Target, an antibiotic biosynthesis monooxygenase from Bacillota: MIRVVATFTLKPGHVQEAVEMVRELVELTRREAGCAAYDLAQSTKDEDVLVVLEAWESQAHLDAHSASAHFTAIVPRLAALCAVPPVVDTFTQLI

Starting binder, a nanobody of 118 residues: QVQLVESGGGLVQAGGSLRLSCVVSGSTLSNSINGWYRQAPGKQRELVAAINGVGETFYVDSVKGRFTISKDNAKKTVYLQMNSLKPEDTADYFCNLFPSISSGGFVWGQGTQVTVSS

Structure prediction before any mutation:
């Protein structure tokens, strides 16, 4: 299982717009083969910080996700709402 | 190992044009998202333009109508044509690869400096 944490630090005033973009991304991504989790969460310390918490059954499934039509269409628009470039961290699940 | 190398920066007068190039090695450009970001002194790195695997483009408002992003998958090269340059466009310009196959993270080039004099 591959776990992913994608962090979006938004420009002030853009949270609602970002949530609506990510809603569509979440709906389509959860239908993908190998997607075990894909959840949007907001930082309790900073309302402008959103994370996507992901779980993928394999690297091949994550690779297919990154090439998908919904990812490639939505992610550039979401990145434009960010104050800094998004940060993506990947993990091999141990427990 | 993916590497990105920018070129084409330099000094240009306001109203002038530059074409930046970004050569990508160790990966394919098809079905990837590529971006150009810029960072002015004392500021955060900001998105300028992006292009996806099917050639759909995105621009921030400050560069719309002046900048054009494109890519040549056969040459593994991403371009930024910058026209009608303003002193406010002065920055280090970085190309990147959005999270893709095997990396999970953004991959960045070293940058190329653009200076627009008045």

The site spans a helical stretch of the target and a neighbouring loop and strand. The nanobody's CDR1 and CDR2 cover the helical part, with Ile33 against target Phe71, Thr72, Val75 and Pro76. Its CDR3 reaches from target Asp63 across to Val88, while framework residues Tyr37, Gln44, Arg45 and Trp108 surround target Val84 and Pro85. Numbering runs sequentially along each chain and follows no antibody scheme. Every structure and outcome here is computed from a model of the interface, and none is measured.

The first mutant is Ser32→Gly in CDR1, where the serine has no lasting contact with the target. It ranks far higher and becomes the running best. Gly32 only grazes target Thr72, but CDR3 shifts: binder Phe98 trades target Ala79 for Phe71 and Val88, and binder Pro99 moves to target Ser66. Glycine's small size or flexible backbone probably lets the loops settle differently.

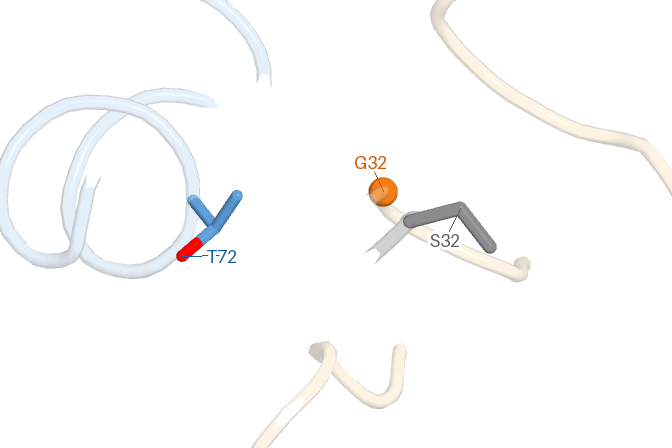
Ser32→Gly beside target Thr72, with the old side chain gray, the new one orange and target residues blue. In every panel, a dashed line is a polar contact in that particular model; a bond that most other predictions lack is treated as absent in the text.

Gly32→Arg puts a long, charged side chain at that same spot by target Thr72. The substitution is predicted to be harmful. Arginine finds no stable partner, and binder Phe98 slips back to target Ala79. Since serine also ranks below glycine, this position seems best without a side chain.

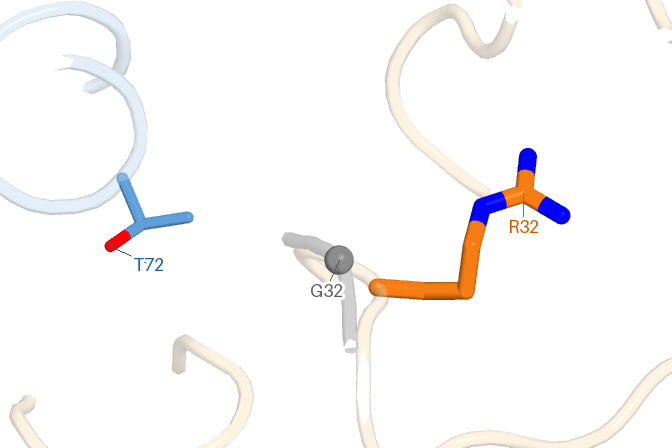
Gly32→Arg near target Thr72.

In CDR3, Phe98→Val is paired with Ser103→Arg. The phenylalanine lies against target Phe71, Val75 and Val88, and the serine brushes target Thr90. This mutant ranks lower. Neither new residue holds a contact. Valine is probably too short for the hydrophobic patch, though the arginine may share the blame.

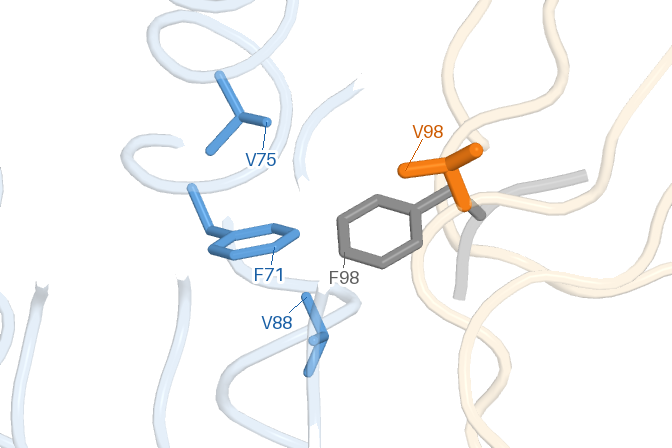
Phe98→Val with target Phe71, Val75 and Val88.

The next mutant combines Val54→Tyr in CDR2 with Ile101→Pro and Phe106→Met in CDR3. Val54 has no regular partner, Ile101 skims target Gln59 and Asp63, and Phe106 rests on target Pro86. The set is predicted to be helpful, and all of it enters the running best. Tyr54 hydrogen-bonds to the backbone of target Ala67 and lies along Ser68 and Ala69. Binder Met106 keeps the old contact and Pro101 makes none, so tyrosine is the likeliest contributor, although it is not tested alone.

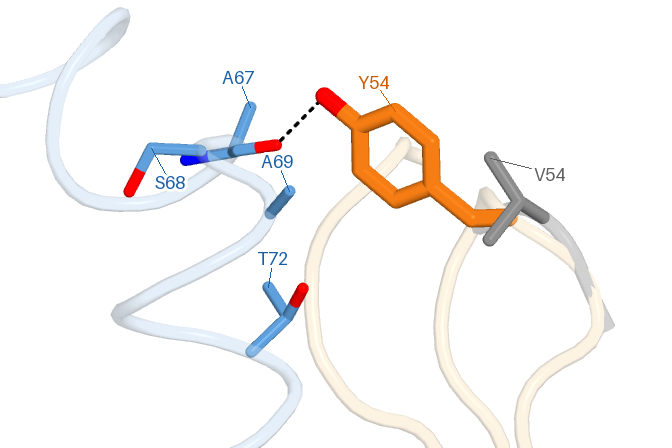
Val54→Tyr with target Ala67, Ser68, Ala69 and Thr72.

Tyr54→Gly removes that ring from target Ala67, Ser68 and Ala69, while Thr28→Asp changes a CDR1 residue that does not engage the target. The pair ranks lower. Neither replacement makes a lasting contact, so the missing ring and hydrogen bond are the simplest explanation.

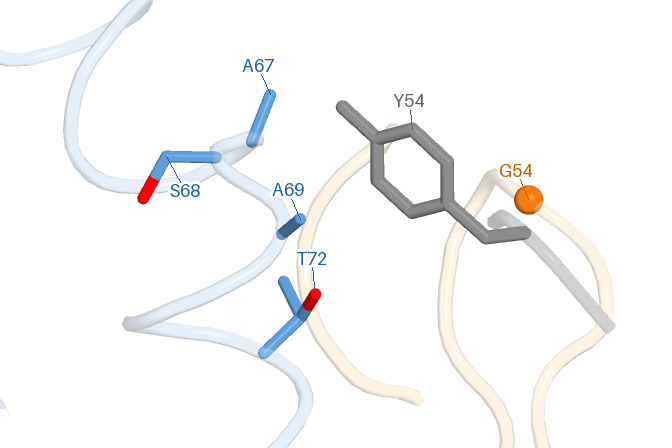
Tyr54→Gly with target Ala67, Ser68, Ala69 and Thr72.

Tyr54→Trp offers the same patch a larger ring, together with Asn52→Asp at a CDR2 residue that hydrogen-bonds to target Thr72. The predicted harm is large. Trp54 keeps only target Ala69, and Asp52 touches Thr72 without bonding to it. Tryptophan lacks tyrosine's hydroxyl and aspartate lacks asparagine's hydrogen-bond donor, so either could be responsible.

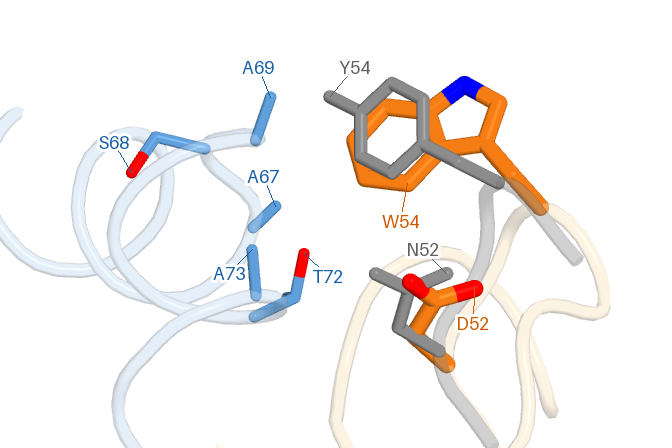
Tyr54→Trp and Asn52→Asp with target Ala67, Ser68, Ala69, Thr72 and Ala73.

Asn31→His, Ile33→Leu and Asn52→Arg come together, replacing residues that meet target Ala67, the patch around Phe71, and Thr72, respectively. The mutant ranks far lower. Arg52 does hydrogen-bond to target Thr72 and the Ala69 backbone, but His31 loses contact, binder Leu33 and Phe98 both miss target Phe71, and binder Tyr54 loses its hydrogen bond. The new bonds apparently cannot repay the disturbance around them.

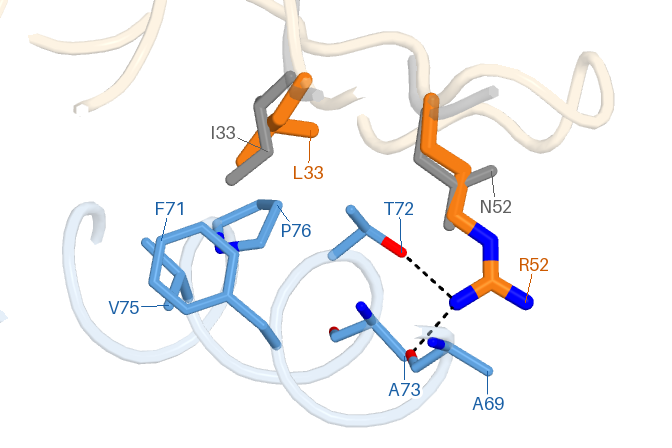
Ile33→Leu and Asn52→Arg with target Ala69, Phe71, Thr72, Ala73, Val75 and Pro76.

Ala50→Glu alters a CDR2 residue that sits on target Pro76. With it come Ser103→Gly, at the edge of target Thr90, and Met106→Val, on target Pro86. The combination is predicted to be very harmful, and the model cannot place the binder reliably. Burying a charge against proline is a plausible cause, but there are no trustworthy contacts to check.

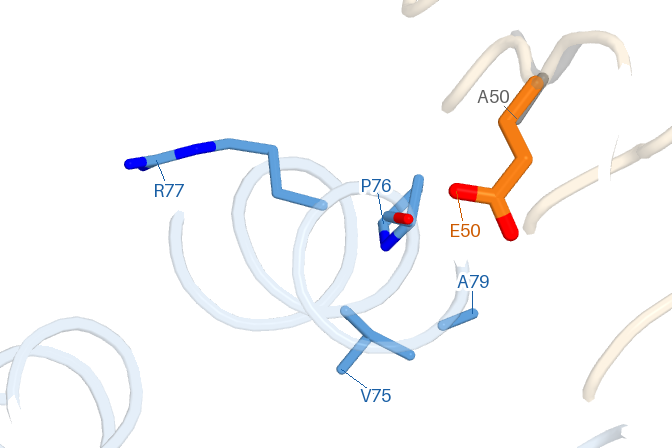
Ala50→Glu, laid onto the earlier design's pose, with target Val75, Pro76, Arg77 and Ala79.

Ile33→Leu and Tyr54→Gly return, now with Gly104→Arg in CDR3. The isoleucine covers the target's Phe71 patch, the tyrosine bonds to target Ala67, and the glycine lightly meets target Val88 and Thr90. The result ranks lower. Leu33 again misses Phe71, Gly54 touches nothing steadily, and Arg104 adds no firm contact. Isoleucine's branching seems to fit the patch better, though the lost tyrosine could explain the drop by itself.

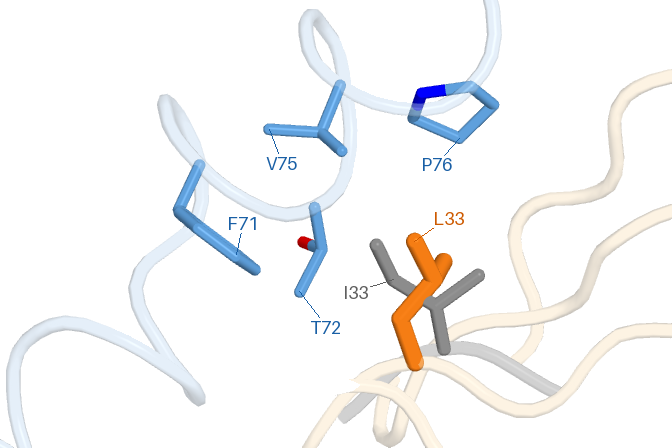
Ile33→Leu with target Phe71, Thr72, Val75 and Pro76.

Asn31→Ile and Ser103→Gly change residues that touch target Ala67 and skim target Thr90, respectively. They are predicted to be harmless but bring no gain, so the running best stands. Ile31 keeps the Ala67 contact, and the Gly103 backbone hydrogen-bonds to Thr90. Both positions look tolerant, which shifts suspicion for the earlier unplaced mutant toward Glu50 or Val106.

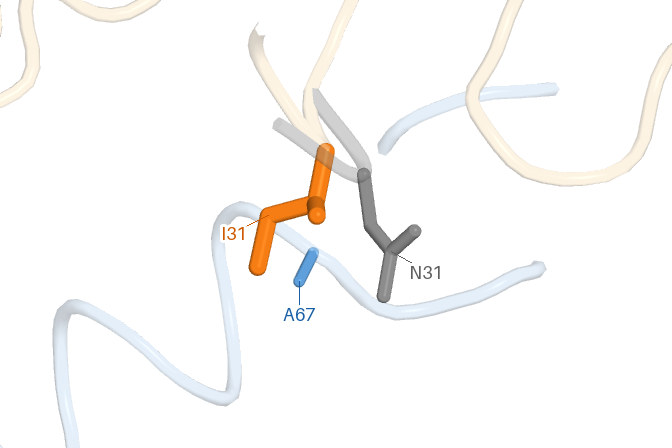
Asn31→Ile beside target Ala67.

Pro99→Tyr and Pro101→Thr replace the CDR3 prolines, the first resting on target Ser66 and the second without a partner. This mutant ranks higher and becomes the running best. Tyr99 hydrogen-bonds to target Gln59 and lies against Leu62 and Ser66, while Thr101 bonds to target Asp63. Binder Phe98 also gains target Phe8 and Pro86, and the binder's Gly104 backbone bonds to target Thr90. Hydroxyl groups probably suit this polar helix face, and losing the prolines may free the loop to fit it.

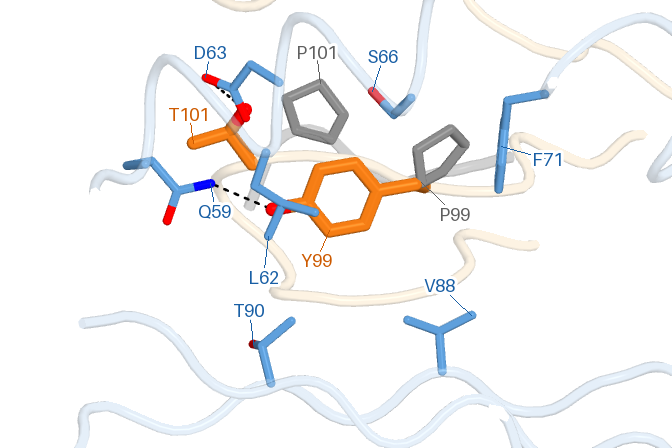
Pro99→Tyr and Pro101→Thr with target Gln59, Leu62, Asp63, Ser66, Phe71, Val88 and Thr90.

Phe58→Leu trims a CDR2 side chain that spans target Pro76, Arg77 and Ala80. It ranks about level and is not carried forward. Leucine gives up Ala80 but keeps the others, suggesting that a ring is not essential here.

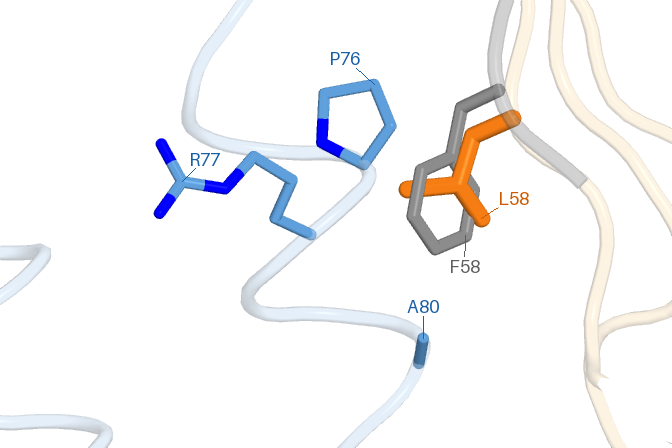
Phe58→Leu with target Pro76, Arg77 and Ala80.

Phe58→Tyr changes the same residue, alongside Ala50→Gln on target Pro76 and Tyr54→Val, where the tyrosine now bonds to the backbones of target Ala67 and Ala69. Together they are predicted to be very harmful. Tyr58 gains a hydrogen bond to the target's Ala73 backbone, but Val54 makes no stable contact. Gln50 stays on Pro76 while binder Leu47 loses target Pro76 and Ala79, so crowding may compound the loss of Tyr54.

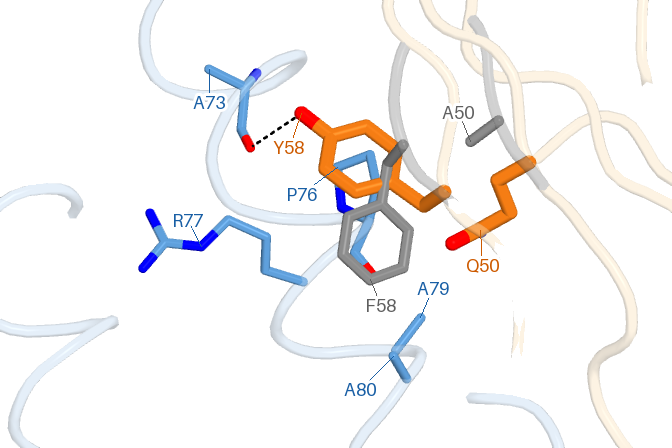
Phe58→Tyr and Ala50→Gln with target Ala73, Pro76, Arg77, Ala79 and Ala80.

Gly105→Ala adds a methyl group to CDR3 where the glycine just reaches target Val88. It ranks lower. Alanine sits more firmly against Val88, yet binder Phe98 loses target Phe8, and binder Tyr99 loses target Gln59 and Leu62. Even this small addition seems to push the loop out of position.

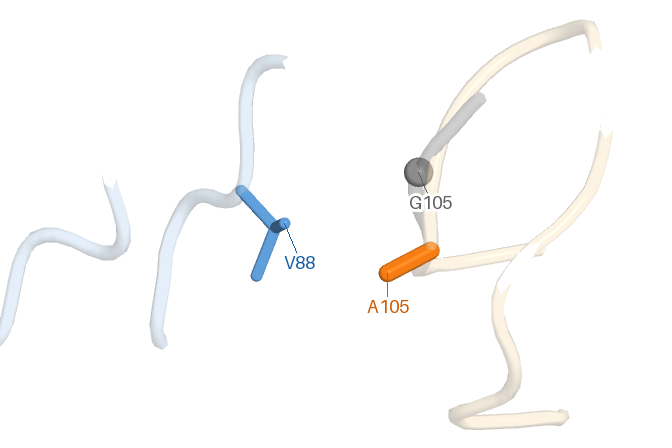
Gly105→Ala beside target Val88.

Tyr54→Asp, Phe58→Pro and Tyr99→Gly remove the rings that meet the target around Ala69, Pro76 and Leu62, respectively. The mutant ranks far lower, with no dependable bound structure. Losing so much contact surface probably matters, but the individual effects cannot be separated.

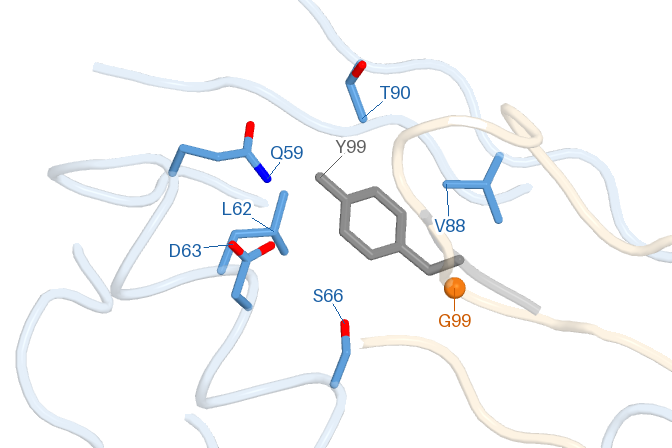
Tyr99→Gly with target Gln59, Leu62, Asp63, Ser66, Val88 and Thr90.

Asn52→Arg is joined by Gly104→Thr, so the residues that hydrogen-bond to target Thr72 and Thr90 both change. Severe harm is predicted, and the binder's placement is again uncertain. Arginine may be too bulky and threonine may restrict the loop, but neither idea can be confirmed from contacts.

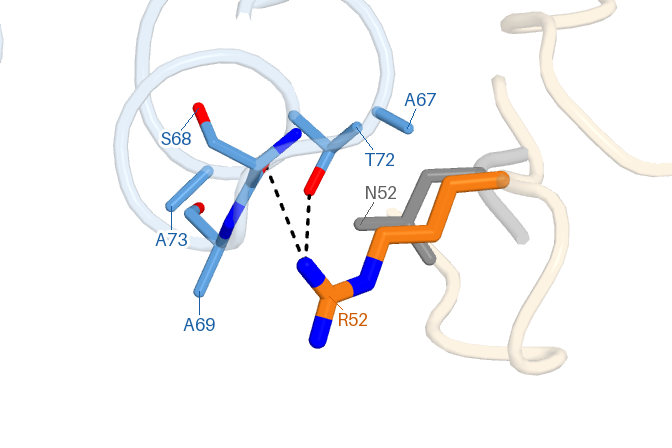
Asn52→Arg with target Ala67, Ser68, Ala69, Thr72 and Ala73.

Asn31→Ser, Ile33→Phe and Tyr54→Lys alter a faint contact with target Ala67, the cover over target Phe71 to Pro76, and the bonds to the target's backbone. This mutant ranks far lower. Ser31 loses contact, Phe33 misses target Thr72, and Lys54 only brushes target Ala69. Binder Tyr99 and Thr101 lose their hydrogen bonds too, suggesting that a poor fit on one side spreads to CDR3.

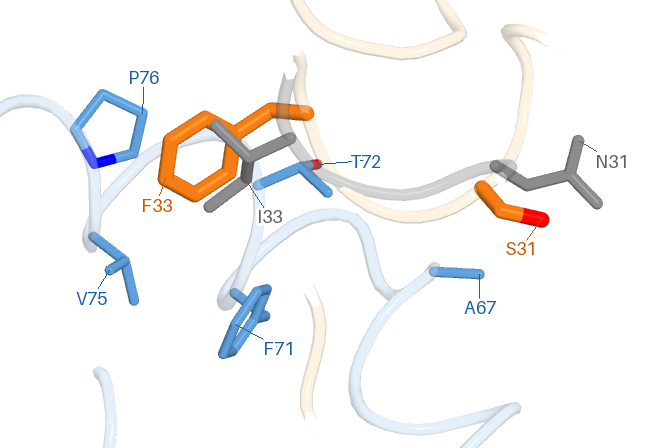
Ile33→Phe and Asn31→Ser with target Ala67, Phe71, Thr72, Val75 and Pro76.

Phe58→Met, over target Pro76, Arg77 and Ala80, accompanies Tyr99→Arg and Thr101→Asn, which replace the partners of target Gln59 and Asp63. The set is predicted to be harmful. Met58 keeps Pro76 and Ala80, but Arg99 and Asn101 make only glancing contacts. Being polar is apparently not enough here, and the shape of each side chain probably matters too.

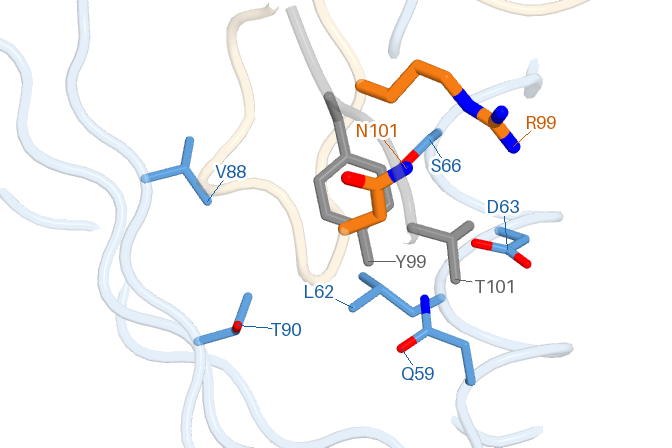
Tyr99→Arg and Thr101→Asn with target Gln59, Leu62, Asp63, Ser66, Val88 and Thr90.

Phe98→Ala removes the ring that lies among target Phe8, Phe71, Val75, Pro86 and Val88. On its own, it ranks far lower. Alanine holds none of these contacts, and binder Tyr99 also comes away from the target. Consistent with the valine mutant, the ring appears to fill a hydrophobic hollow and brace the loop.

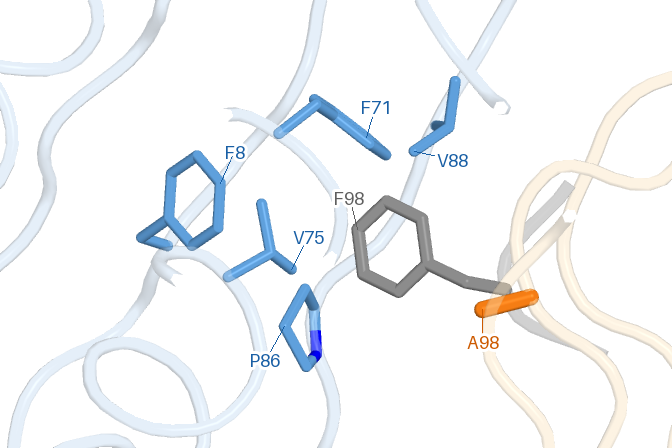
Phe98→Ala with target Phe8, Phe71, Val75, Pro86 and Val88.

The best design overall carries Ser32→Gly, Val54→Tyr, Pro99→Tyr, Ile101→Thr and Phe106→Met. It ranks far higher than the start, and its modelled interface is confident.

Final sequence: QVQLVESGGGLVQAGGSLRLSCVVSGSTLSNGINGWYRQAPGKQRELVAAINGYGETFYVDSVKGRFTISKDNAKKTVYLQMNSLKPEDTADYFCNLFYSTSSGGMVWGQGTQVTVSS

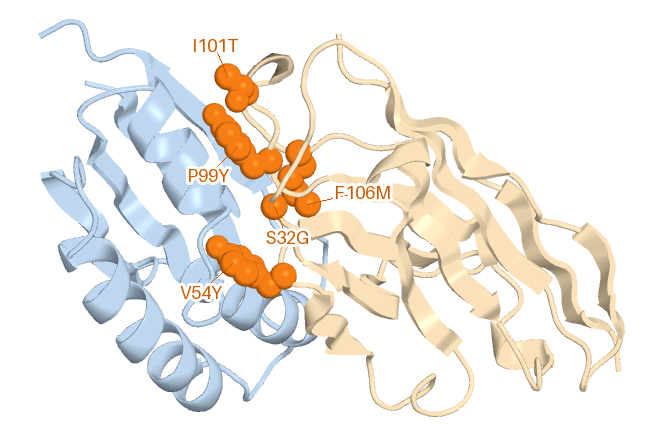
The whole final complex, with the target pale blue, the binder pale orange and side chains that differ from the start as orange spheres.

Against this target, the predictions favor a hydrophobic centre with well-placed hydrogen bonds around it. Binder Phe98 supplies the large ring for the target's Phe8, Phe71 and Val88 hollow, binder Ile33 covers the adjoining helix, and the framework cradles target Pro85. At the rim, the favored binder residues are Asn52 for target Thr72, Tyr54 for the backbone of target Ala67 and Ala69, and Tyr99 with Thr101 for target Gln59 and Asp63, though these changed only in combinations.

The predictions also favor glycine at binder positions 32 and 105, and more tentatively glycine at 104 and alanine at 50. Binder position 58 accepts phenylalanine or leucine, and positions 31 and 103 show some freedom. They argue against shrinking the ring at 98, replacing the tyrosines, or adding bulk or charge at the small positions, and they suggest that a new contact is worth little if it displaces its neighbours.